# Nanobody mutations against a beta-hydroxyacyl-ACP dehydratase

The target is a beta-hydroxyacyl-ACP dehydratase from Planctomycetota.

Target sequence: MASTILFDLSAIDLSQTICDSRCLDEFLPQTGPMRQCDRISWISEDRRNCVGIKVVRPDEFWCEHHIKGRPLFPGVLMIESCAQCASWLFRARFPALGFLGFLRCENASFRGQVVPGDTFVILVNEIEATPRRFISNVQGIVNGKLVFEAKITGMAI

Starting nanobody, numbered sequentially along the chain: EVQLVESGGGLVRAGGSLRLSCAASLRTSDIDPISMGWFRQDPGKEREFVAAIPSDDGETSYPDSVKGRFTISKDNARNAVYLQMNNLKPEDTAVYYCAVYALNLSPNRLSSYWGQGTQVTVSS

Predicted complex (target, then binder):
Amino acid sequence: MASTILFDLSAIDLSQTICDSRCLDEFLPQTGPMRQCDRISWISEDRRNCVGIKVVRPDEFWCEHHIKGRPLFPGVLMIESCAQCASWLFRARFPALGFLGFLRCENASFRGQVVPGDTFVILVNEIEATPRRFISNVQGIVNGKLVFEAKITGMAI
Amino acid sequence: EVQLVESGGGLVRAGGSLRLSCAASLRTSDIDPISMGWFRQDPGKEREFVAAIPSDDGETSYPDSVKGRFTISKDNARNAVYLQMNNLKPEDTAVYYCAVYALNLSPNRLSSYWGQGTQVTVSS
């Protein structure tokens, strides 16, 4: 059970945007309602860590259709949100290696609820990467509290 | 502004070798690279990925069409990227472009930078 945030956020300005939604279109194939990362705010000097941002909106498709009367950001979309951010970090270094498949999600832990109006801060720590695959620890943070974490494996096909 | 200048292109017989170089015309203090690479394009065709090298310690990457024949490398002291092309084939004939994917330090945003291209022609 990880109770520790992957890396220190105190020196990171989450209001900065290094890659906005239009920039993300160059990296991520997901469009429309499937896009679950709004921007990248930061990348580390060693390129192994990044921070993505998702603002959870009240008009998202799942608000009316996931749990009636209780619009909770679905846990499976927390996984997707983090996977998109991890994919961005990989593709920034390995830009043209085909379709990137979602191979594995391990040790997923849902530690808090996320609601419309929240900002879902996505932390990515890439443990391993080759031109064909990556393994990343990911976390979702809301109001300074860890609400989601997992380990994700992606592979270029 | 940052400008990338390719050199080393030319005419070579099939089976021969060429070494392409790409140098920034300005200091690297203006940008913070994430990855660097080579692409190629014939007129009327789509641009093809040829090689990439991350700015960190990550592995180089190549498509199957050039794997084992082409080698990308970098020289951080000279702010330069190289492509060693061995066992060249007529189908390698194209304009070769250097590209850098980097953070622009003012403003701090991700951008791509491209050179003007250098012609490589492989005769049979």
């Amino acid at each position: 059970m990880a109770s520790t945030i992957l890396f220190d956020l105190s020196a990171i300005d989450l209001s900065q945007t290094i890659c906005d939604s239009r920039c993300l279109d160059e990296f991520l194939p997901q469009t429309g309602p499937m896009r679950q990362c709004d921007r990248i705010s930061w990348i580390s000097e060693d390129r192994r860590n990044c921070v993505g941002i998702k603002v959870v909106r009240p008009d998202e498709f799942w608000c009316e259709h996931h749990i009636k009367g209780r619009p909770l950001f679905p846990g499976v979309l927390m996984i997707e949100s983090c996977a998109q951010c991890a994919s961005w970090l990989f593709r920034a270094r390995f830009p043209a290696l085909g379709f990137l498949g979602f191979l594995r999600c391990e040790n997923a832990s849902f530690r808090g609820q996320v609601v419309p109006g929240d900002t879902f801060v996505i932390l990515v720590n890439e443990i391993e990467a080759t031109p064909r695959r990556f393994i990343s620890n990911v976390q979702g943070i809301v109001n300074g509290k860890l609400v989601f974490e997992a380990k994700i494996t992606g592979m270029a096909i | 502004e940052v400008q990338l200048v390719e050199s080393g292109g030319g005419l070579v017989r099939a089976g021969g070798s060429l070494r392409l170089s790409c140098a920034a015309s300005l200091r690297t203090s203006d940008i913070d690279p994430i990855s660097m690479g080579w692409f190629r394009q014939d007129p009327g065709k789509e641009r093809e990925f040829v090689a990439a090298i991350p700015s960190d310690d990550g592995e180089t990457s190549y498509p199957d069409s050039v794997k084992g024949r082409f080698t990308i490398s970098k020289d951080n002291a000279r702010n330069a990227v190289y492509l060693q092309m061995n066992n060249l084939k007529p189908e390698d004939t194209a304009v070769y472009y250097c590209a850098v994917y980097a953070l622009n330090l003012s403003p701090n945003r991700l951008s791509s930078y491209w050179g003007q291209g250098t012609q490589v022609t492989v005769s049979s």

All structures and binding outcomes here come from computation rather than measurement.

1. What is the expected binding outcome of P33I, in the binder's CDR1? Prediction: Probably much weaker binding than the starting design. The backbone of P33 hydrogen-bonds to target R47, whereas the isoleucine variant cannot be placed reliably on the target. Proline restricts backbone motion, so it may hold this loop in a useful shape. The starting design remains the current lead.

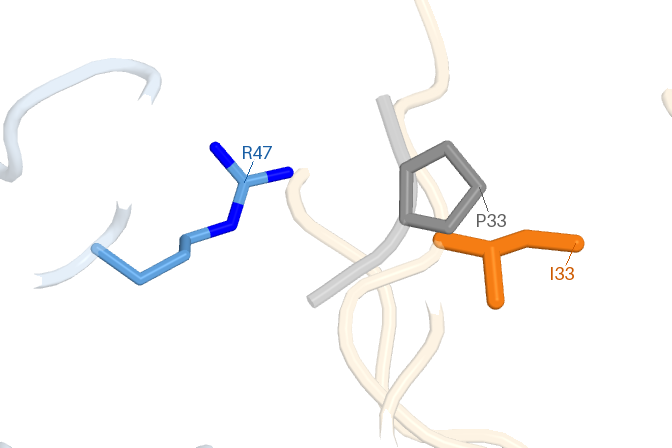
P33I beside target R47, with the old side chain in gray, the new one in orange and the target in blue. Here and below, any dashes link polar atoms that lie close in one sampled model; a bond that most other predictions lack is treated as absent in the text.

2. Where does the CDR1 variant S35A stand relative to the current lead? Prediction: About level with it. S35 hydrogen-bonds to the backbone of target A92 and rests against target R93. Alanine lacks the hydroxyl and loses that bond, but keeps the R93 contact. This suggests that a small side chain is enough here, even without the hydrogen bond. The lead keeps serine.

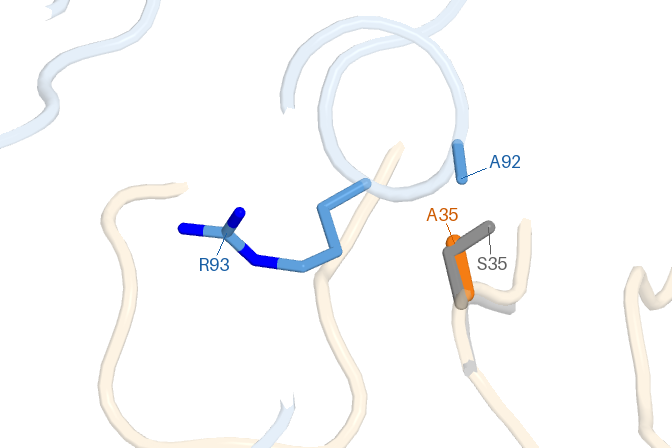
S35A with target A92 and R93.

3. Can the CDR2 variant E59V out-bind the current lead? Prediction: No, it falls short. E59 lies against target P131, while valine loses that contact and only grazes target F94. The shorter, branched side chain probably lacks the reach of glutamate, whose methylene groups can meet a proline ring. Glutamate stays.

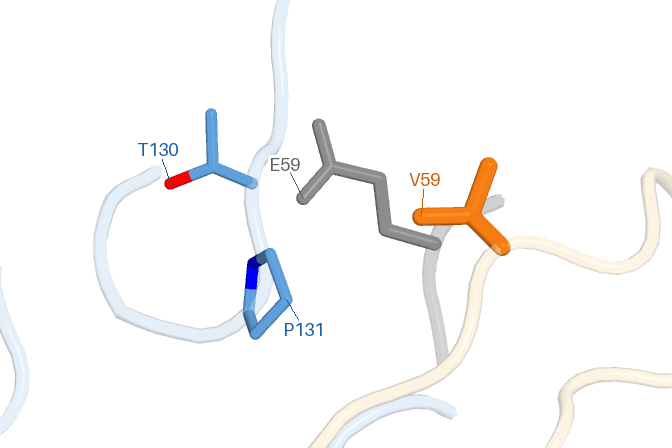
E59V with target T130 and P131.

4. Is complex formation favoured or disfavoured by A52P, in CDR2? Prediction: Strongly disfavoured. A52 makes only glancing contact with target P95, yet the variant has no dependable bound arrangement. So slight a contact does not explain the result. Proline removes a backbone hydrogen-bond donor and may distort the start of CDR2. The mutation is dropped.

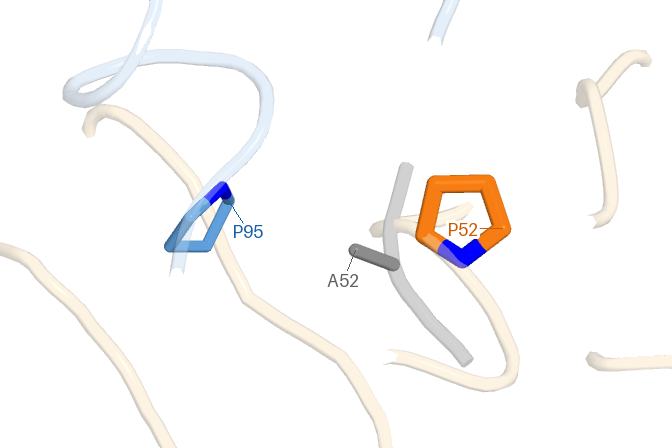
A52P with target P95.

5. How does D56F, in CDR2, affect binding? Prediction: Very unfavourably, with modelled binding suffering greatly. D56 forms a salt bridge with target R93, and with phenylalanine no convincing complex emerges. A large, nonpolar ring may be hard to accommodate on this charged patch, where it offers no polar interaction in exchange. Aspartate is retained.

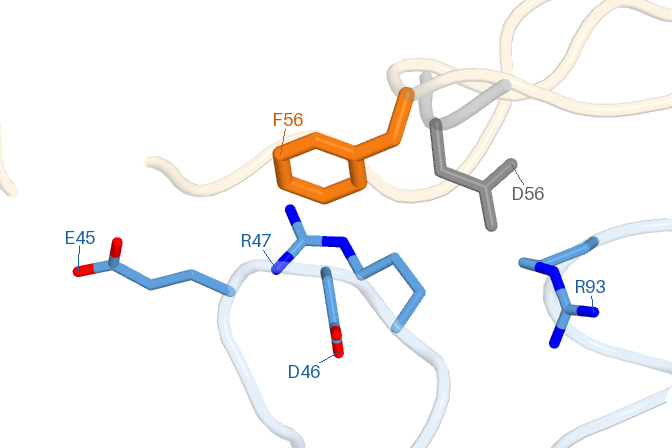
D56F laid onto the earlier design's pose, with target E45, D46, R47 and R93.

6. Is the CDR3 variant R109G a better binder than the current lead? Prediction: No, it is expected to be a far poorer one. R109 only brushes target T17, I18 and D20, but the glycine variant's position on the target is uncertain. Those light contacts hardly account for the loss. Glycine may make CDR3 too flexible beside binder L110, which has a backbone hydrogen bond to target I18. Arginine stays.

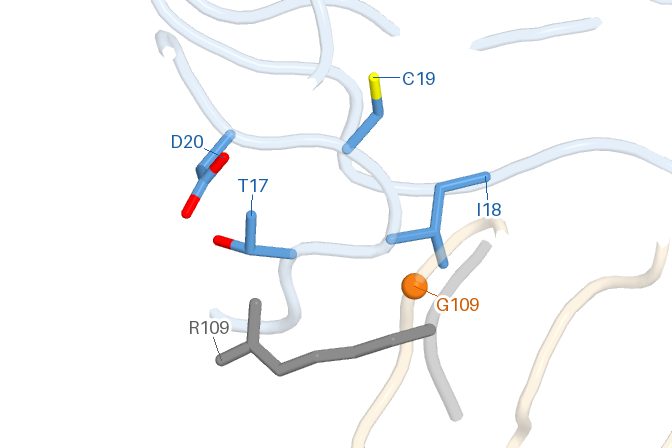
R109G laid onto the earlier design's pose, with target T17, I18, C19 and D20.

7. What is the expected binding outcome of D56Y, in CDR2? Prediction: Probably greatly diminished binding. The aspartate that pairs with target R93 is gone, and the variant finds no well-defined placement. Tyrosine's hydroxyl does not rescue what phenylalanine lost, which suggests that their shared bulky ring suits this site poorly. The lead is unchanged.

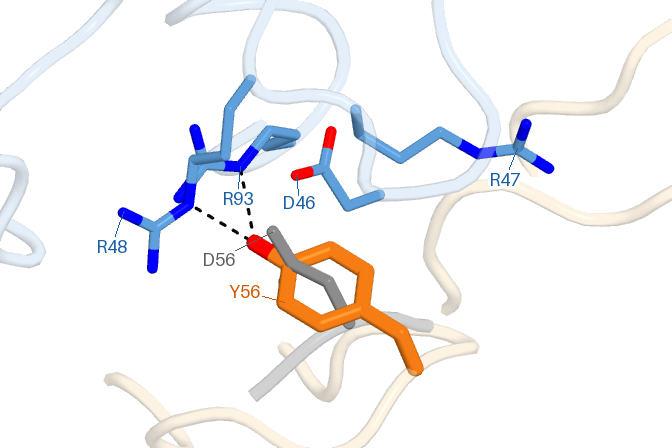
D56Y with target D46, R47, R48 and R93.

8. Where does the CDR2 variant P54Q stand relative to the current lead? Prediction: Far behind it. P54 sits against target F94, while the glutamine variant yields no trustworthy complex. Proline's compact ring is a good partner for an aromatic side chain and also stiffens the loop. Flexible, polar glutamine probably serves neither purpose, and it is not kept.

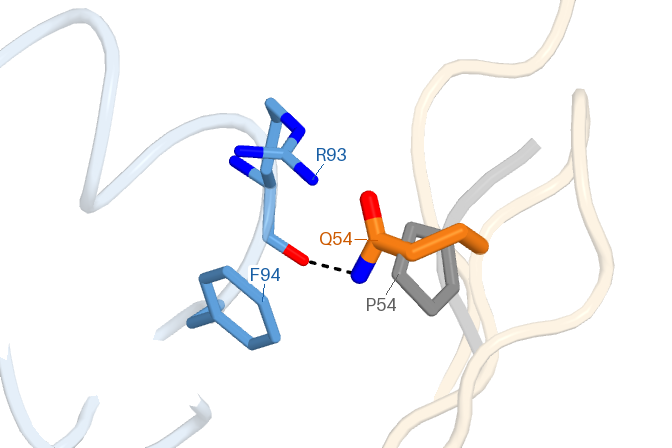
P54Q with target R93 and F94.

9. Can the CDR2 variant S55G out-bind the current lead? Prediction: No, it falls far short. S55 has only marginal contact with target R47, yet with glycine the binding mode becomes unclear. The contacts leave this unexplained, although extra backbone freedom between binder P54 and D56 could unsettle both. Serine stays.

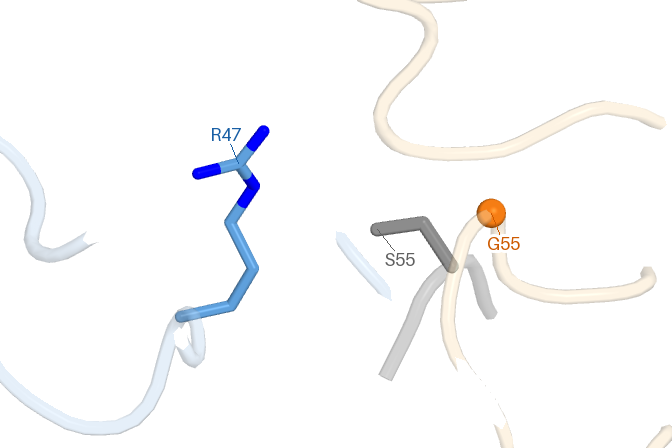
S55G with target R47.

10. Is complex formation favoured or disfavoured by L110F, in CDR3? Prediction: Strongly favoured. L110 makes a backbone-to-backbone hydrogen bond with target I18 and nestles against target C23, F27 and W88. Phenylalanine keeps all of these and also reaches target C19 and A92, so its larger ring probably fills this hydrophobic, partly aromatic site more completely. Elsewhere, binder S112 gains a hydrogen bond to target E26, while binder D32 and P33 lose their backbone hydrogen bonds to target R47. This variant becomes the current lead.

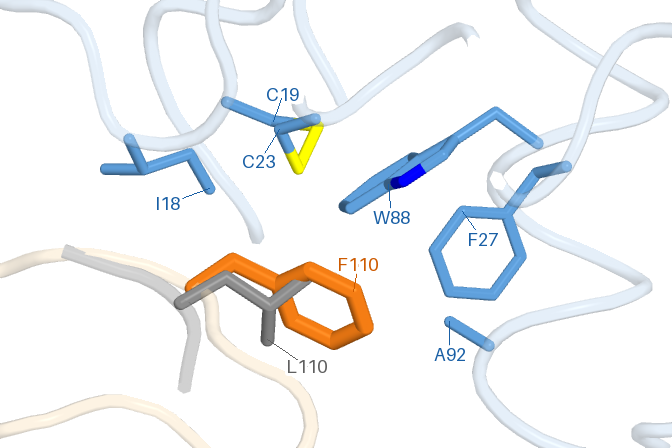
L110F with target I18, C19, C23, F27, W88 and A92.

11. How does adding A52F, in CDR2, affect binding? Prediction: Unfavourably, with weaker modelled binding. In the current lead, A52 rests against target P95. Phenylalanine touches the same residue and finds no further partner, although binder P33 regains its backbone hydrogen bond to target R47. The contacts show no clear cause, but the position may have little room for a ring. Alanine is retained.

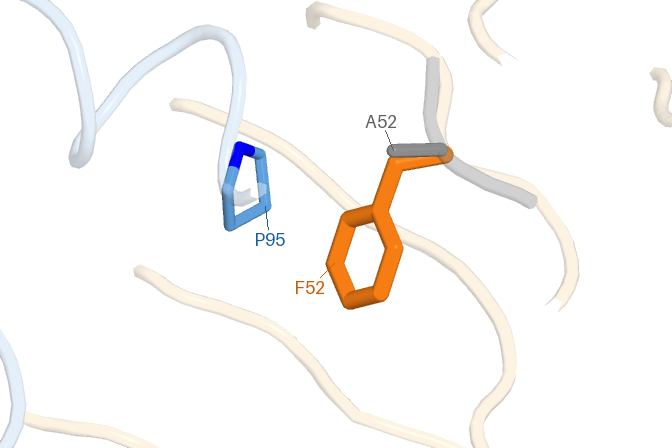
A52F with target P95.

12. Is the CDR2 variant P54F a better binder than the current lead? Prediction: No, it is expected to be much poorer. P54 contacts target F94, and although phenylalanine could in principle stack there, the variant has no reliable bound structure. Since polar and aromatic replacements both fare badly, proline's small size or backbone constraint probably matters more than hydrophobicity alone. Proline stays.

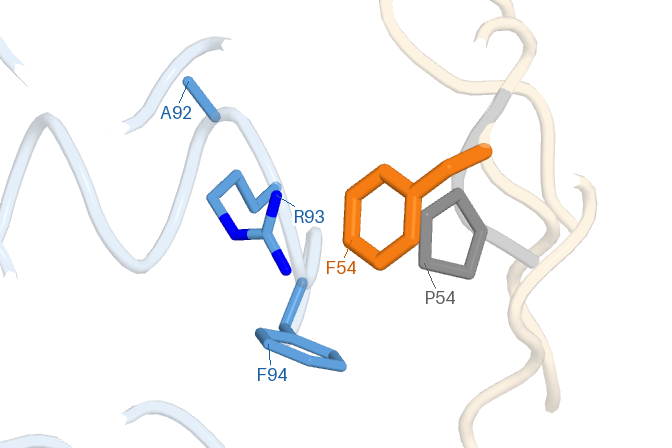
P54F with target A92, R93 and F94.

13. What is the expected binding outcome of S35D, in CDR1? Prediction: Probably sharply diminished binding. S35 hydrogen-bonds to the backbone of target A92 and now lies against both target R93 and P95. With aspartate, no credible complex is modelled. Alanine was tolerated, so the likely trouble is a larger, charged group pressed close to a backbone carbonyl, despite the nearby arginine. The mutation is dropped.

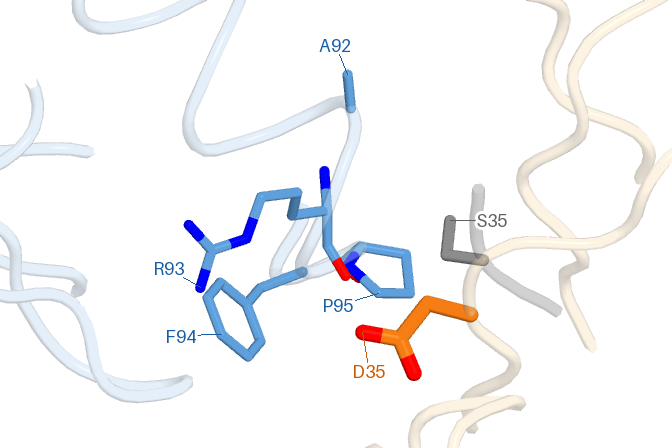
S35D with target A92, R93, F94 and P95.

14. Where does the CDR2 variant D56H stand relative to the current lead? Prediction: Roughly level with it. In this lead, D56 forms salt bridges with target R48 and R93. Histidine instead hydrogen-bonds to the backbone of target E45 and leans on target R47. Backbone hydrogen bonds also appear from binder D32 and P33 to target R47, and from binder D57 to target R93. These may offset the lost charge pairs. Histidine is smaller and more polar than phenylalanine or tyrosine, which may be why it is tolerated, though those were tried before L110F. The lead keeps aspartate.

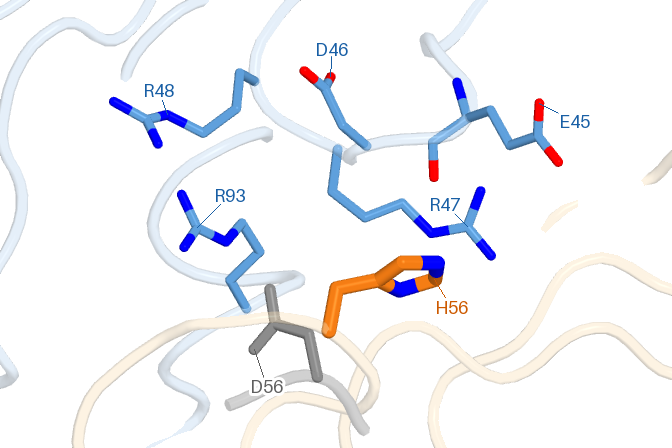
D56H with target E45, D46, R47, R48 and R93.

15. Can the CDR2 variant P54W out-bind the current lead? Prediction: No, it falls short by a wide margin. Replacing the proline that meets target F94 with the largest side chain again leaves the binder without a clear placement. Tryptophan may both crowd the interface and relax the loop's shape. The lead is unchanged.

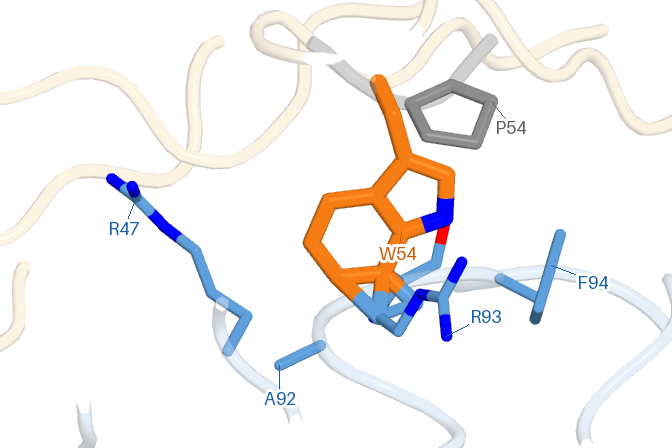
P54W with target R47, A92, R93 and F94.

16. Is complex formation favoured or disfavoured by I34L, in CDR1? Prediction: Heavily disfavoured. I34 touches target R47, A92 and R93, and leucine keeps only the first two. Binder D56 also loses its salt bridge to target R48, binder L103 its contact with target I43, and binder R109 its hydrogen bond to the backbone of target T17. Binder K67 ends up near the like-charged target R132. Moving one branch of the side chain seems to shift how the whole nanobody sits. Isoleucine stays.

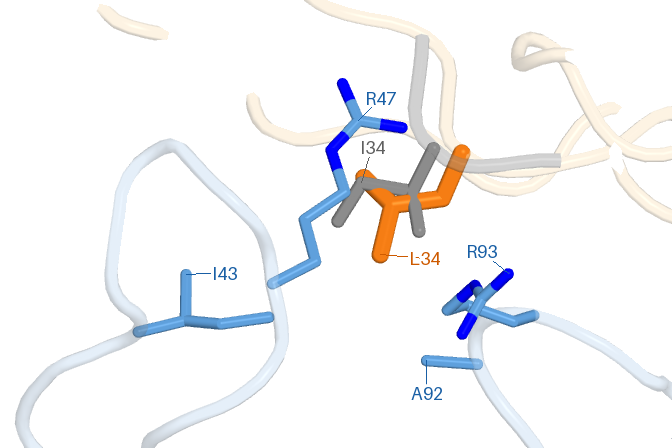
I34L with target I43, R47, A92 and R93.

17. How does L105R, in CDR3, affect binding? Prediction: Favourably, with improved modelled binding. Neither leucine nor arginine makes a lasting contact with the target here. Nearby, binder R109 trades its hydrogen bond to the backbone of target T17 for a salt bridge with target D20. The benefit is therefore probably indirect: arginine may suit an exposed position better or nudge the loop toward that pairing. The mutation is carried forward.

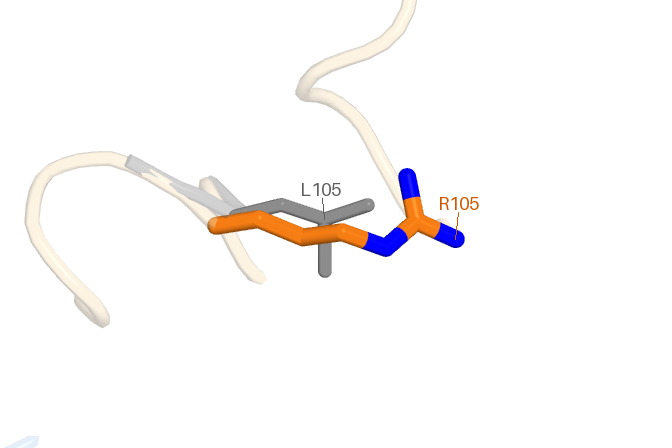
L105R, with no target residue close enough to be drawn.

The best design overall combines L110F and L105R. It is predicted to bind far better than the starting design, and its interface is modelled with confidence.

Final nanobody: EVQLVESGGGLVRAGGSLRLSCAASLRTSDIDPISMGWFRQDPGKEREFVAAIPSDDGETSYPDSVKGRFTISKDNARNAVYLQMNNLKPEDTAVYYCAVYALNRSPNRFSSYWGQGTQVTVSS

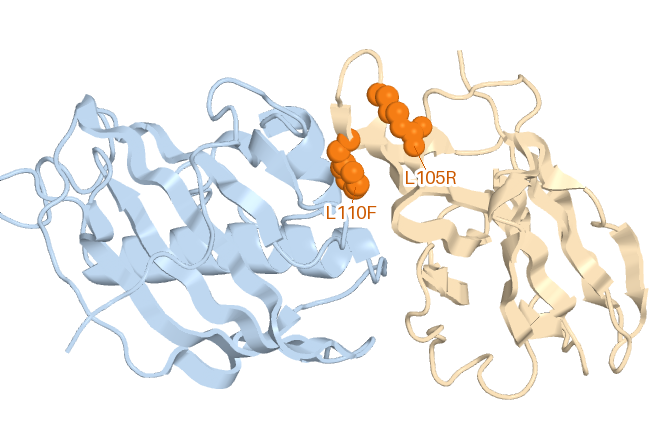
The whole final complex, with the target in pale blue, the binder in pale orange and the side chains changed by L105R and L110F as orange spheres.

What does this target want from a binder? Above all, the predictions favour an aromatic ring at binder position 110, set against target C19, F27, W88 and A92, with its backbone bonded to target I18. Around it in CDR3, they favour arginine over glycine at 109, where it pairs with target D20, and arginine over leucine at 105, which makes no direct contact.

CDR1 and CDR2 meet the target's R47, R48 and A92 to P95, where shape appears to matter most. The predictions favour proline at binder positions 33 and 54, isoleucine at 34, serine or alanine at 35, and alanine at 52. Position 56 accepts aspartate or histidine, each making polar contacts, and glutamate at 59 reaches target P131 where valine does not.

The predictions argue against glycine at binder positions 55 and 109, proline or phenylalanine at 52, aspartate at 35, larger side chains at 54, and phenylalanine or tyrosine at 56. They also caution against treating similar residues as interchangeable, since even leucine in place of binder I34 carries a large predicted cost.